User: The target is holo-[acyl-carrier-protein] synthase from a Marinimicrobia bacterium, and the binder is a 73-residue minibinder.

Target sequence: MTSNFFIGTDIVQVERIQLLLDKQKDQFINRIFTINESSYCLSKANPAIHFAGRFAAKESIKKALYSANQIQSLEFNKIEILSMDNGAPYIKAIEGISFKELKISISHESNYAIAMAMVLL

Starting binder: DDDDDDDDDDAIEKFLRRVSSLGFRILKSGNAALLRRFVRLVVEAFAEENGVPPTPELFDKFMRLFKRLAASQ

This is the structural model for those sequences.
């Protein structure tokens, strides 16, 4: 039953993200996130938590796709994490990568963000 | 009764092994709240893959079996 799904997980320290935002804000943001993602995260009371969640989600997606032999490399800013009306995260299609379904889940608290990605081929 | 649970336990442990490395790191950190959040994500993924609801009972079973898996390491 698991042969159709590939899974990636990741954990990100919020403090690590806060440090990058404090010292290398534009370089960090532009390398990792899209304009829509950064606008969303910066609108929040604690942007670092939300950036950490999306960073963990992107790492999880890359790990899942790597496990599925779909990528050798993929730039972080080529993955865009959007929010549905109910707040649930999702992604658009990723150029050059074919999948039936890609689901992501993000959970965070003040110190850590964790994410999981499931890819159905 | 318990025999029926053994088959479900095997499937859950097999699924847990796919994500256990991060779970063990979280468990070793002593952050119980983060561990519960992680296991909830795992249960949701298992539920989606197997077409079952992510009930509190399933969460409790995953938590129990995860701790058992960790103790066997």
């Amino acid at each position: 039953m698991t042969s159709n799904f590939f899974i990636g997980t990741d954990i990100v320290q919020v403090e690590r993200i806060q440090l990058l935002l404090d010292k290398q804000k534009d370089q960090f943001i532009n390398r990792i996130f899209t304009i829509n993602e950064s606008s969303y995260c910066l609108s929040k009371a604690n942007p670092a938590i939300h950036f950490a969640g999306r960073f963990a989600a992107k790492e999880s997606i890359k790990k899942a796709l790597y496990s599925a032999n779909q990528i050798q490399s993929l730039e972080f800013n080529k993955i865009e994490i959007l929010s549905m009306d109910n707040g649930a995260p999702y992604i658009k299609a990723i150029e050059g990568i074919s999948f039936k379904e890609l689901k992501i889940s993000i959970s965070h608290e003040s110190n850590y963000a964790i994410a999981m990605a499931m890819v159905l081929l | 009764d318990d025999d029926d649970d053994d088959d479900d336990d095997d499937a859950i442990e097999k699924f847990l092994r796919r994500v256990s490395s991060l779970g063990f790191r979280i468990l070793k950190s002593g952050n119980a709240a983060l561990l519960r959040r992680f296991v909830r994500l795992v249960v949701e993924a298992f539920a989606e893959e197997n077409g079952v609801p992510p009930t509190p009972e399933l969460f409790d079973k995953f938590m129990r079996l995860f701790k058992r898996l960790a103790a066997s390491q």

Where do they meet?

Advisor: Two binder helices lie across the target's β-strands. The first covers target F5, I7 and T9 to I11, while the second mainly follows the stretch from E101 to M118. All structures and binding changes here are computed predictions, not laboratory observations.

User: What does R18K do in the binder's first helix?

Advisor: It ranks about the same, so the starting design remains the baseline. Arginine hydrogen-bonds to the backbone of target F5, whereas lysine rests against F5 and I7, apparently an even trade.

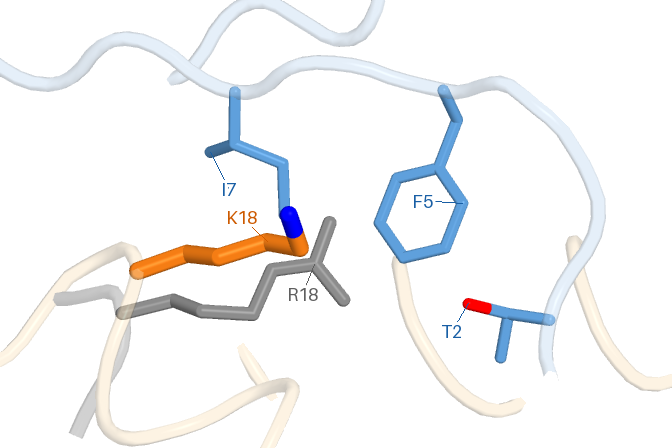
R18K near target F5 and I7, with the old side chain gray, the new one orange and target residues blue. Only one of the repeated predictions is pictured each time, with dashes for its possible hydrogen bonds; the text goes by what most predictions agree on, which may be fewer bonds.

User: And V42Y, in the second helix?

Advisor: It ranks far worse and is dropped. Valine only grazes target M116, and with tyrosine the binder cannot be placed reliably. The ring may be too bulky.

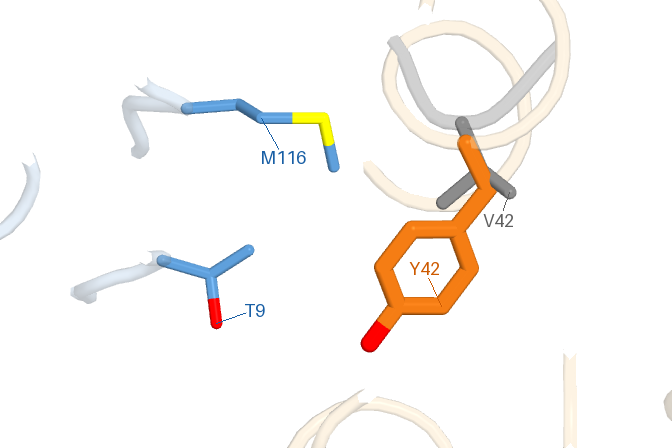
V42Y near target T9 and M116.

User: What about R18F?

Advisor: This mutation is expected to hurt badly. Phenylalanine has neither arginine's hydrogen-bonding group for the target F5 backbone nor its charge, and no dependable complex emerges. Since lysine is tolerated, flexibility or positive charge may matter.

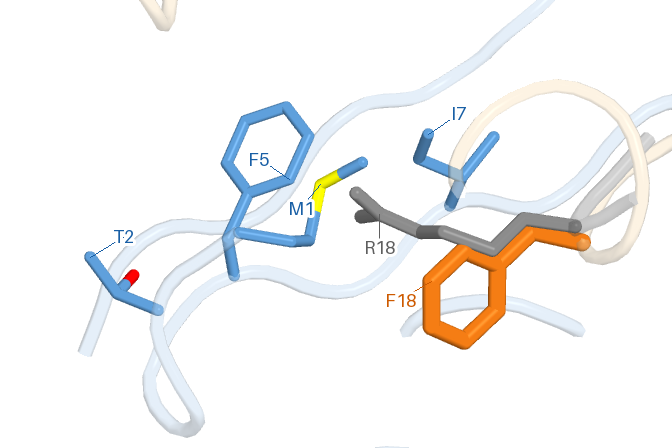
R18F near target F5 and I7.

User: Suppose F15V, R18K and A45L come together.

Advisor: The trio ranks better and becomes the baseline. Binder position 15 shifts from target I7 to F5, while K18 touches both and keeps the backbone hydrogen bond. On the second helix, leucine reaches target K103 as well as alanine's partner, M118. Fuller nonpolar packing may help, but no single mutation can take the credit.

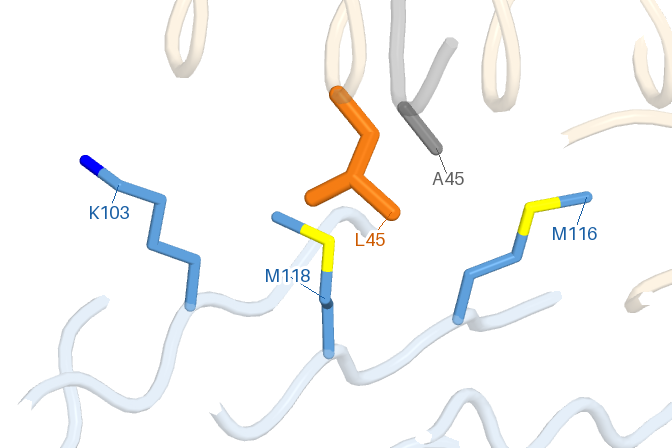
A45L near target K103, M116 and M118.

User: How does K14E fare on that background?

Advisor: It is predicted to bind more tightly and is carried forward. Either side chain lies against target F5 from the first helix, while elsewhere binder E49 gains a salt bridge to target K103. The local contact does not explain why reversing the charge helps.

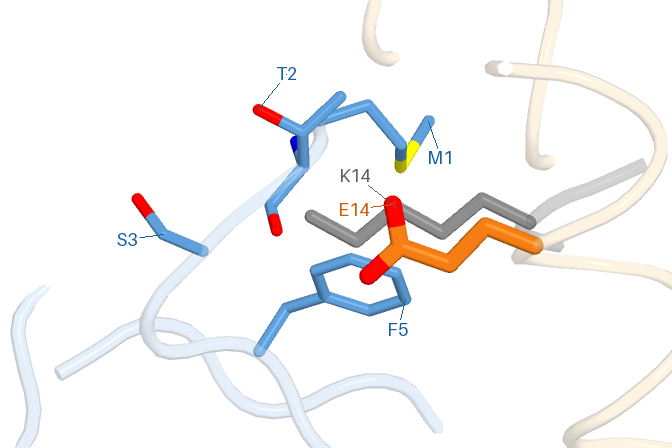
K14E near target S3 and F5.

User: What happens with R25M?

Advisor: It ranks far worse, so arginine stays. Both residues merely brush target I11 from the first helix, leaving the drop unexplained.

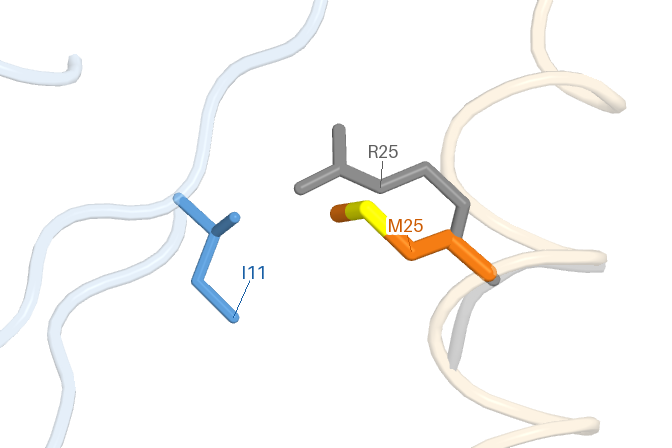
R25M beside target I11.

User: And a step combining E14F, L45D and N50V?

Advisor: It is predicted to be very harmful. In the baseline, E14 meets target F5, L45 meets K103, M116 and M118, and N50 skims M1; the variant has no reliable placement. Putting aspartate against two methionines could be costly, though its effect is not isolated.

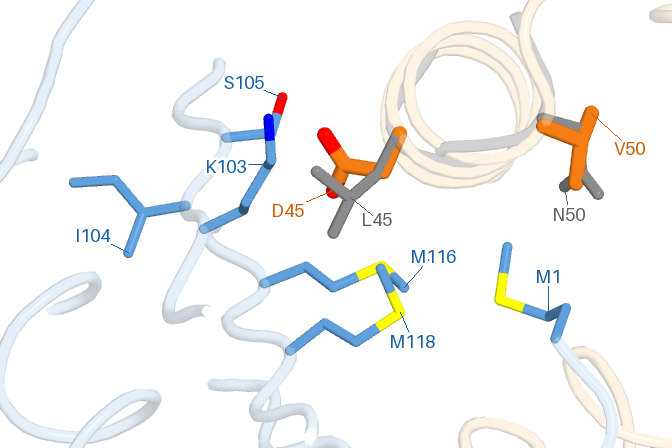
L45D and N50V laid onto the earlier design's pose, near target M1, K103, M116 and M118.

User: How about E14L, R37H and V42M?

Advisor: That design is predicted to bind far more weakly. Binder positions 14 and 42 still touch target F5 and M116, respectively. On the second helix, histidine keeps arginine's hydrogen bond to target S107 but loses the bond to the H108 backbone and the contact with E109, which may be part of the cost.

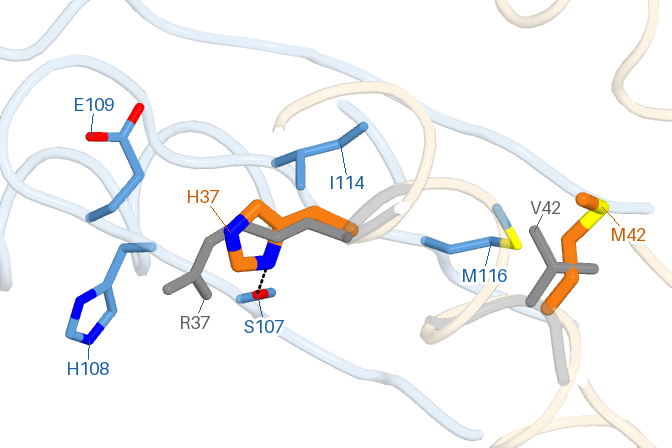
R37H and V42M near target S107, H108, E109 and M116.

User: Does A33R change anything?

Advisor: It is predicted to be harmless but no better, and is not kept. Alanine has no steady target partner here on the second helix, and arginine only grazes target E109, without a salt bridge.

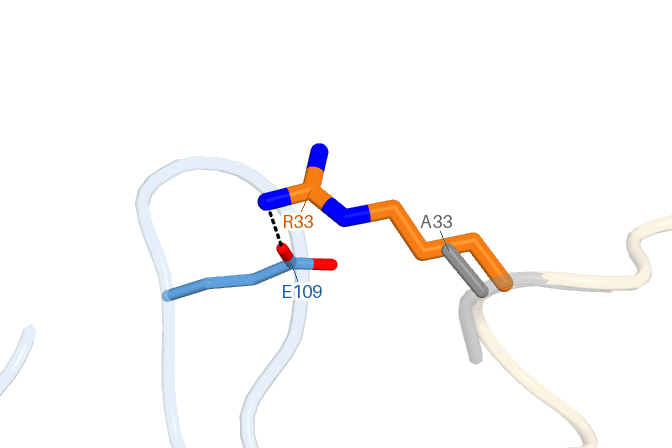
A33R beside target E109.

User: What of R37H, L45A and E49K?

Advisor: Together they rank far worse, and the binder's position becomes uncertain. They shorten the side chains reaching target H108 and M116, and turn the salt-bridge partner of target K103 positive. Any of these could contribute.

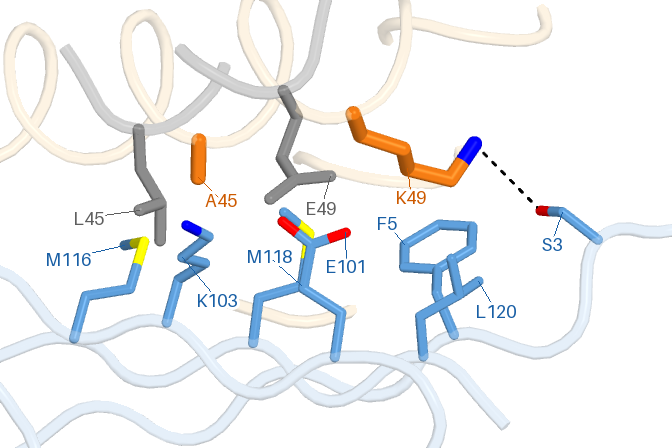
E49K and L45A near target E101, K103, M116 and M118.

User: And L41H, L45E and F46M, all in the second helix?

Advisor: They are expected to hurt greatly, with no trustworthy complex to inspect. Baseline L41 nestles among target S105 to S107 and I114 to M116, L45 covers the neighboring patch, and F46 touches M1. Polar replacements for both leucines plausibly spoil that packing.

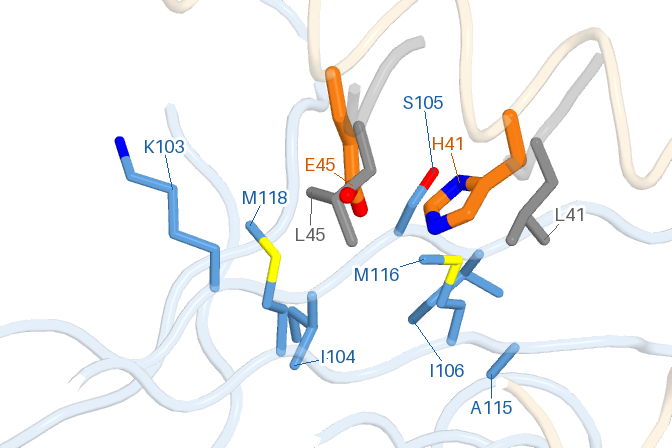
L41H and L45E laid onto the earlier design's pose, near target S105, A115, M116 and M118.

User: What do E14D, L22Y and E49D do?

Advisor: This step ranks far worse, although many contacts survive. D14 still meets target F5, Y22 covers T9 to I11 as leucine does, and D49 retains the bridge to K103. Binder V19 loses target T9 and M116, so the larger tyrosine might disturb the first helix, but the cause is unclear.

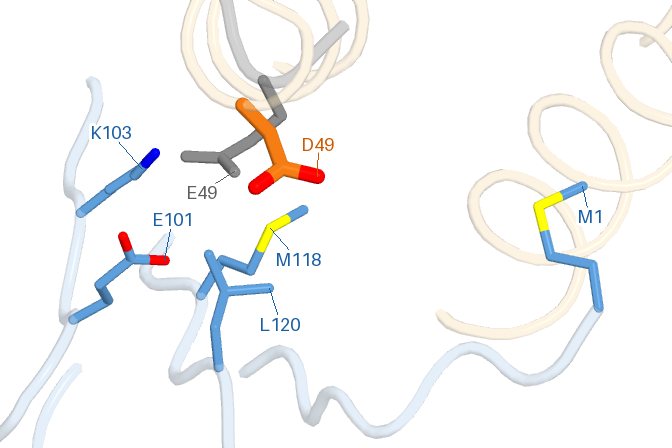
E49D near target E101, K103 and M118.

User: How do F38R, L41S and F46G fare?

Advisor: Predicted binding is much weaker, and the variant finds no convincing position. Three large nonpolar side chains disappear, which in the baseline cover target residues including I114, M116 and M1. Both the interface and the binder's own fold may suffer, as glycine tends to destabilize helices.

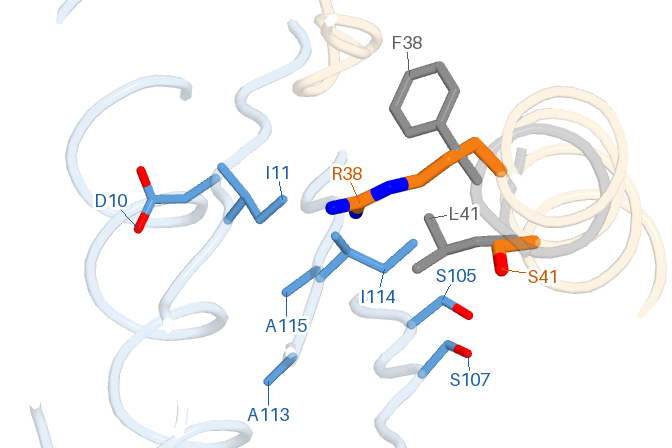
L41S and F38R laid onto the earlier design's pose, near target S105, S107 and I114.

User: What does R37H do alone?

Advisor: It ranks worse, so R37 stays. The hydrogen bond to target S107 persists, but the H108 backbone bond and E109 contact vanish, suggesting that arginine's reach matters. Both earlier combinations containing it fare worse still, so their other mutations probably add harm.

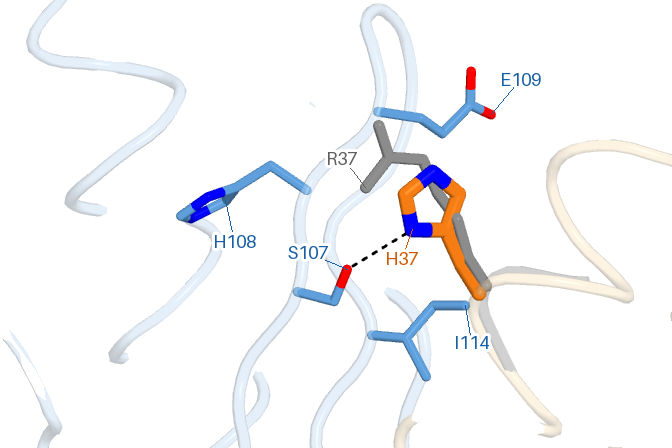
R37H near target S107, H108 and E109.

User: And R40K?

Advisor: It is predicted to be harmful and is set aside. Neither residue steadily touches the target from this second-helix position, and the charge is unchanged, so the contacts offer no explanation.

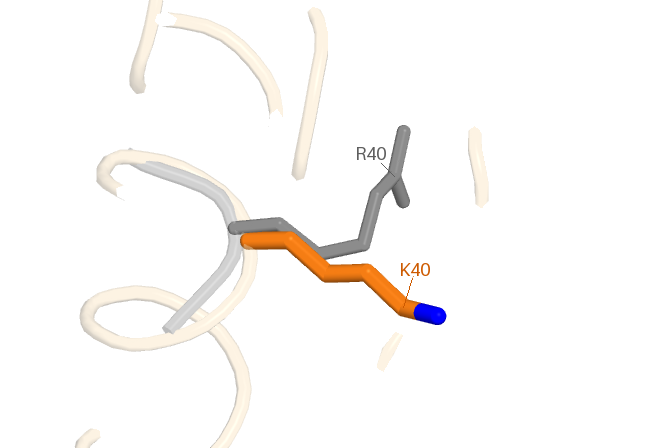
R40K, with no target residue close enough to draw.

User: What about L41F, F46W and E49Y?

Advisor: The combination ranks far worse. Larger aromatic side chains replace those meeting the target around A115, M1 and M118, and the carboxylate paired with K103 is gone. Crowding is plausible, but the modelled complex is too uncertain to show it.

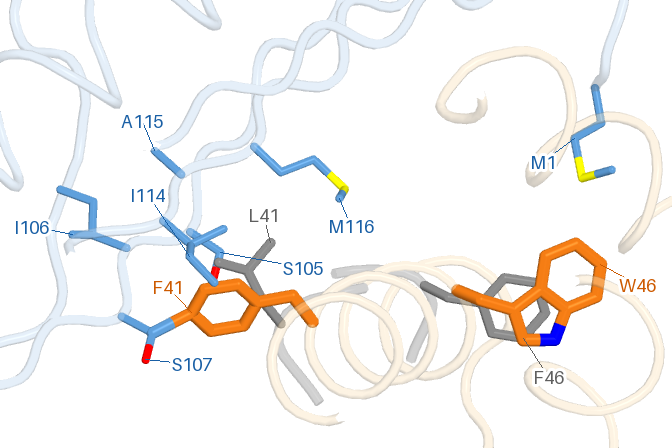
L41F and F46W near target M1, S105, I114 and M116.

User: How does V42A compare?

Advisor: It is expected to help and joins the baseline. Alanine keeps valine's contact with target M116. Binder F38 now reaches M116 too, and K18 regains its bond to the target F5 backbone, though E49 loses its salt bridge. A smaller residue may let the helices settle, consistent with the poor results for tyrosine and the methionine-containing combination.

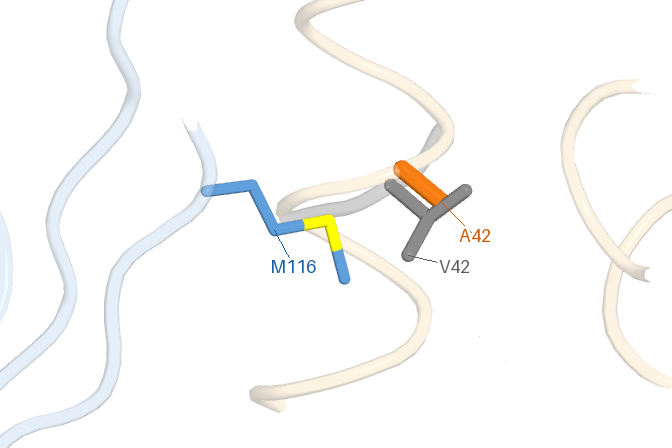
V42A beside target M116.

User: And E49D by itself?

Advisor: It ranks about level, so glutamate stays. Both touch target M118 and sit near the like-charged E101. Aspartate gives up target L120 and forms a bridge to K103 while binder E48 loses its own, so the changes may cancel.

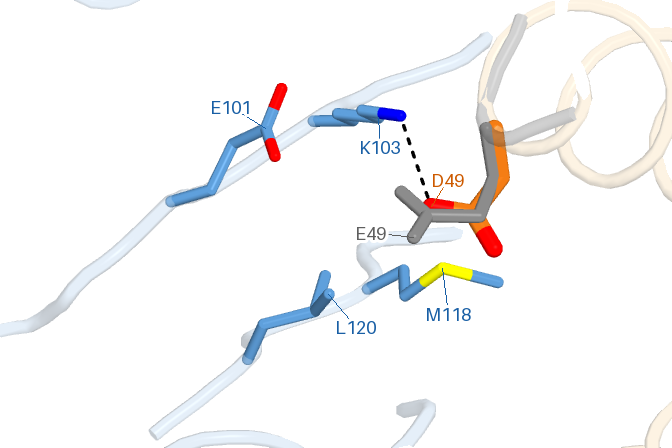
E49D near target E101, K103, M118 and L120.

User: What does D6A do?

Advisor: It is predicted to be neutral and is not adopted. Neither residue makes a lasting target contact from this early part of the first helix.

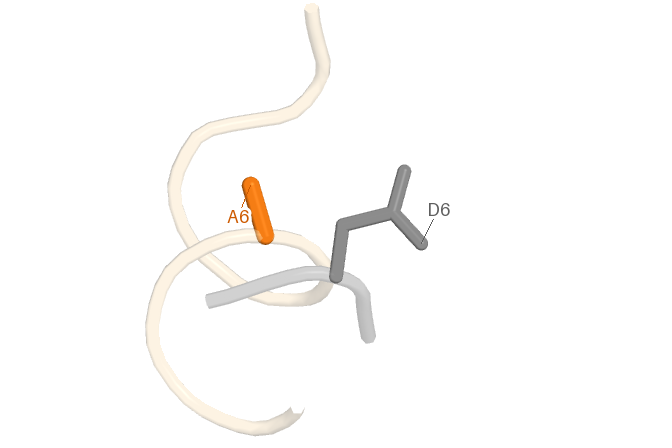
D6A, with no target residue near enough to draw.

User: Which design is best overall?

Advisor: The one carrying K14E, F15V, R18K, V42A and A45L. It ranks far better than the start, and its interface is predicted with confidence.

Final binder: DDDDDDDDDDAIEEVLRKVSSLGFRILKSGNAALLRRFVRLAVELFAEENGVPPTPELFDKFMRLFKRLAASQ

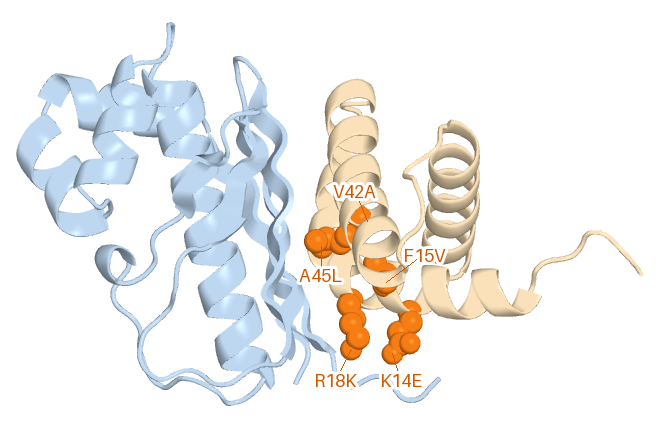
The final complex, with the target pale blue, the binder pale orange and side chains that differ from the start as orange spheres.

User: What does this target want from a binder?

Advisor: The predictions favor a nonpolar center fitted closely to the strands: leucines at binder positions 41 and 45 over target S105, M116 and their neighbors, a small alanine at 42, and L34 and F38 alongside. On the first helix, E14 and V15 meet target F5, while V19 and L22 cover I7 and T9 to I11.

Around that center, they favor long charged side chains: binder lysine or arginine at 18 for the target F5 backbone, R37 for target S107 and E109, and an acid at 48 or 49 for target K103. Binder R25 and R40 are worth keeping despite having little or no target contact.

The predictions argue against aromatic rings at binder positions 18 and 42. Polar or bulkier residues at 41 and acids at 45 also look unfavorable, although that evidence comes only from combined mutations.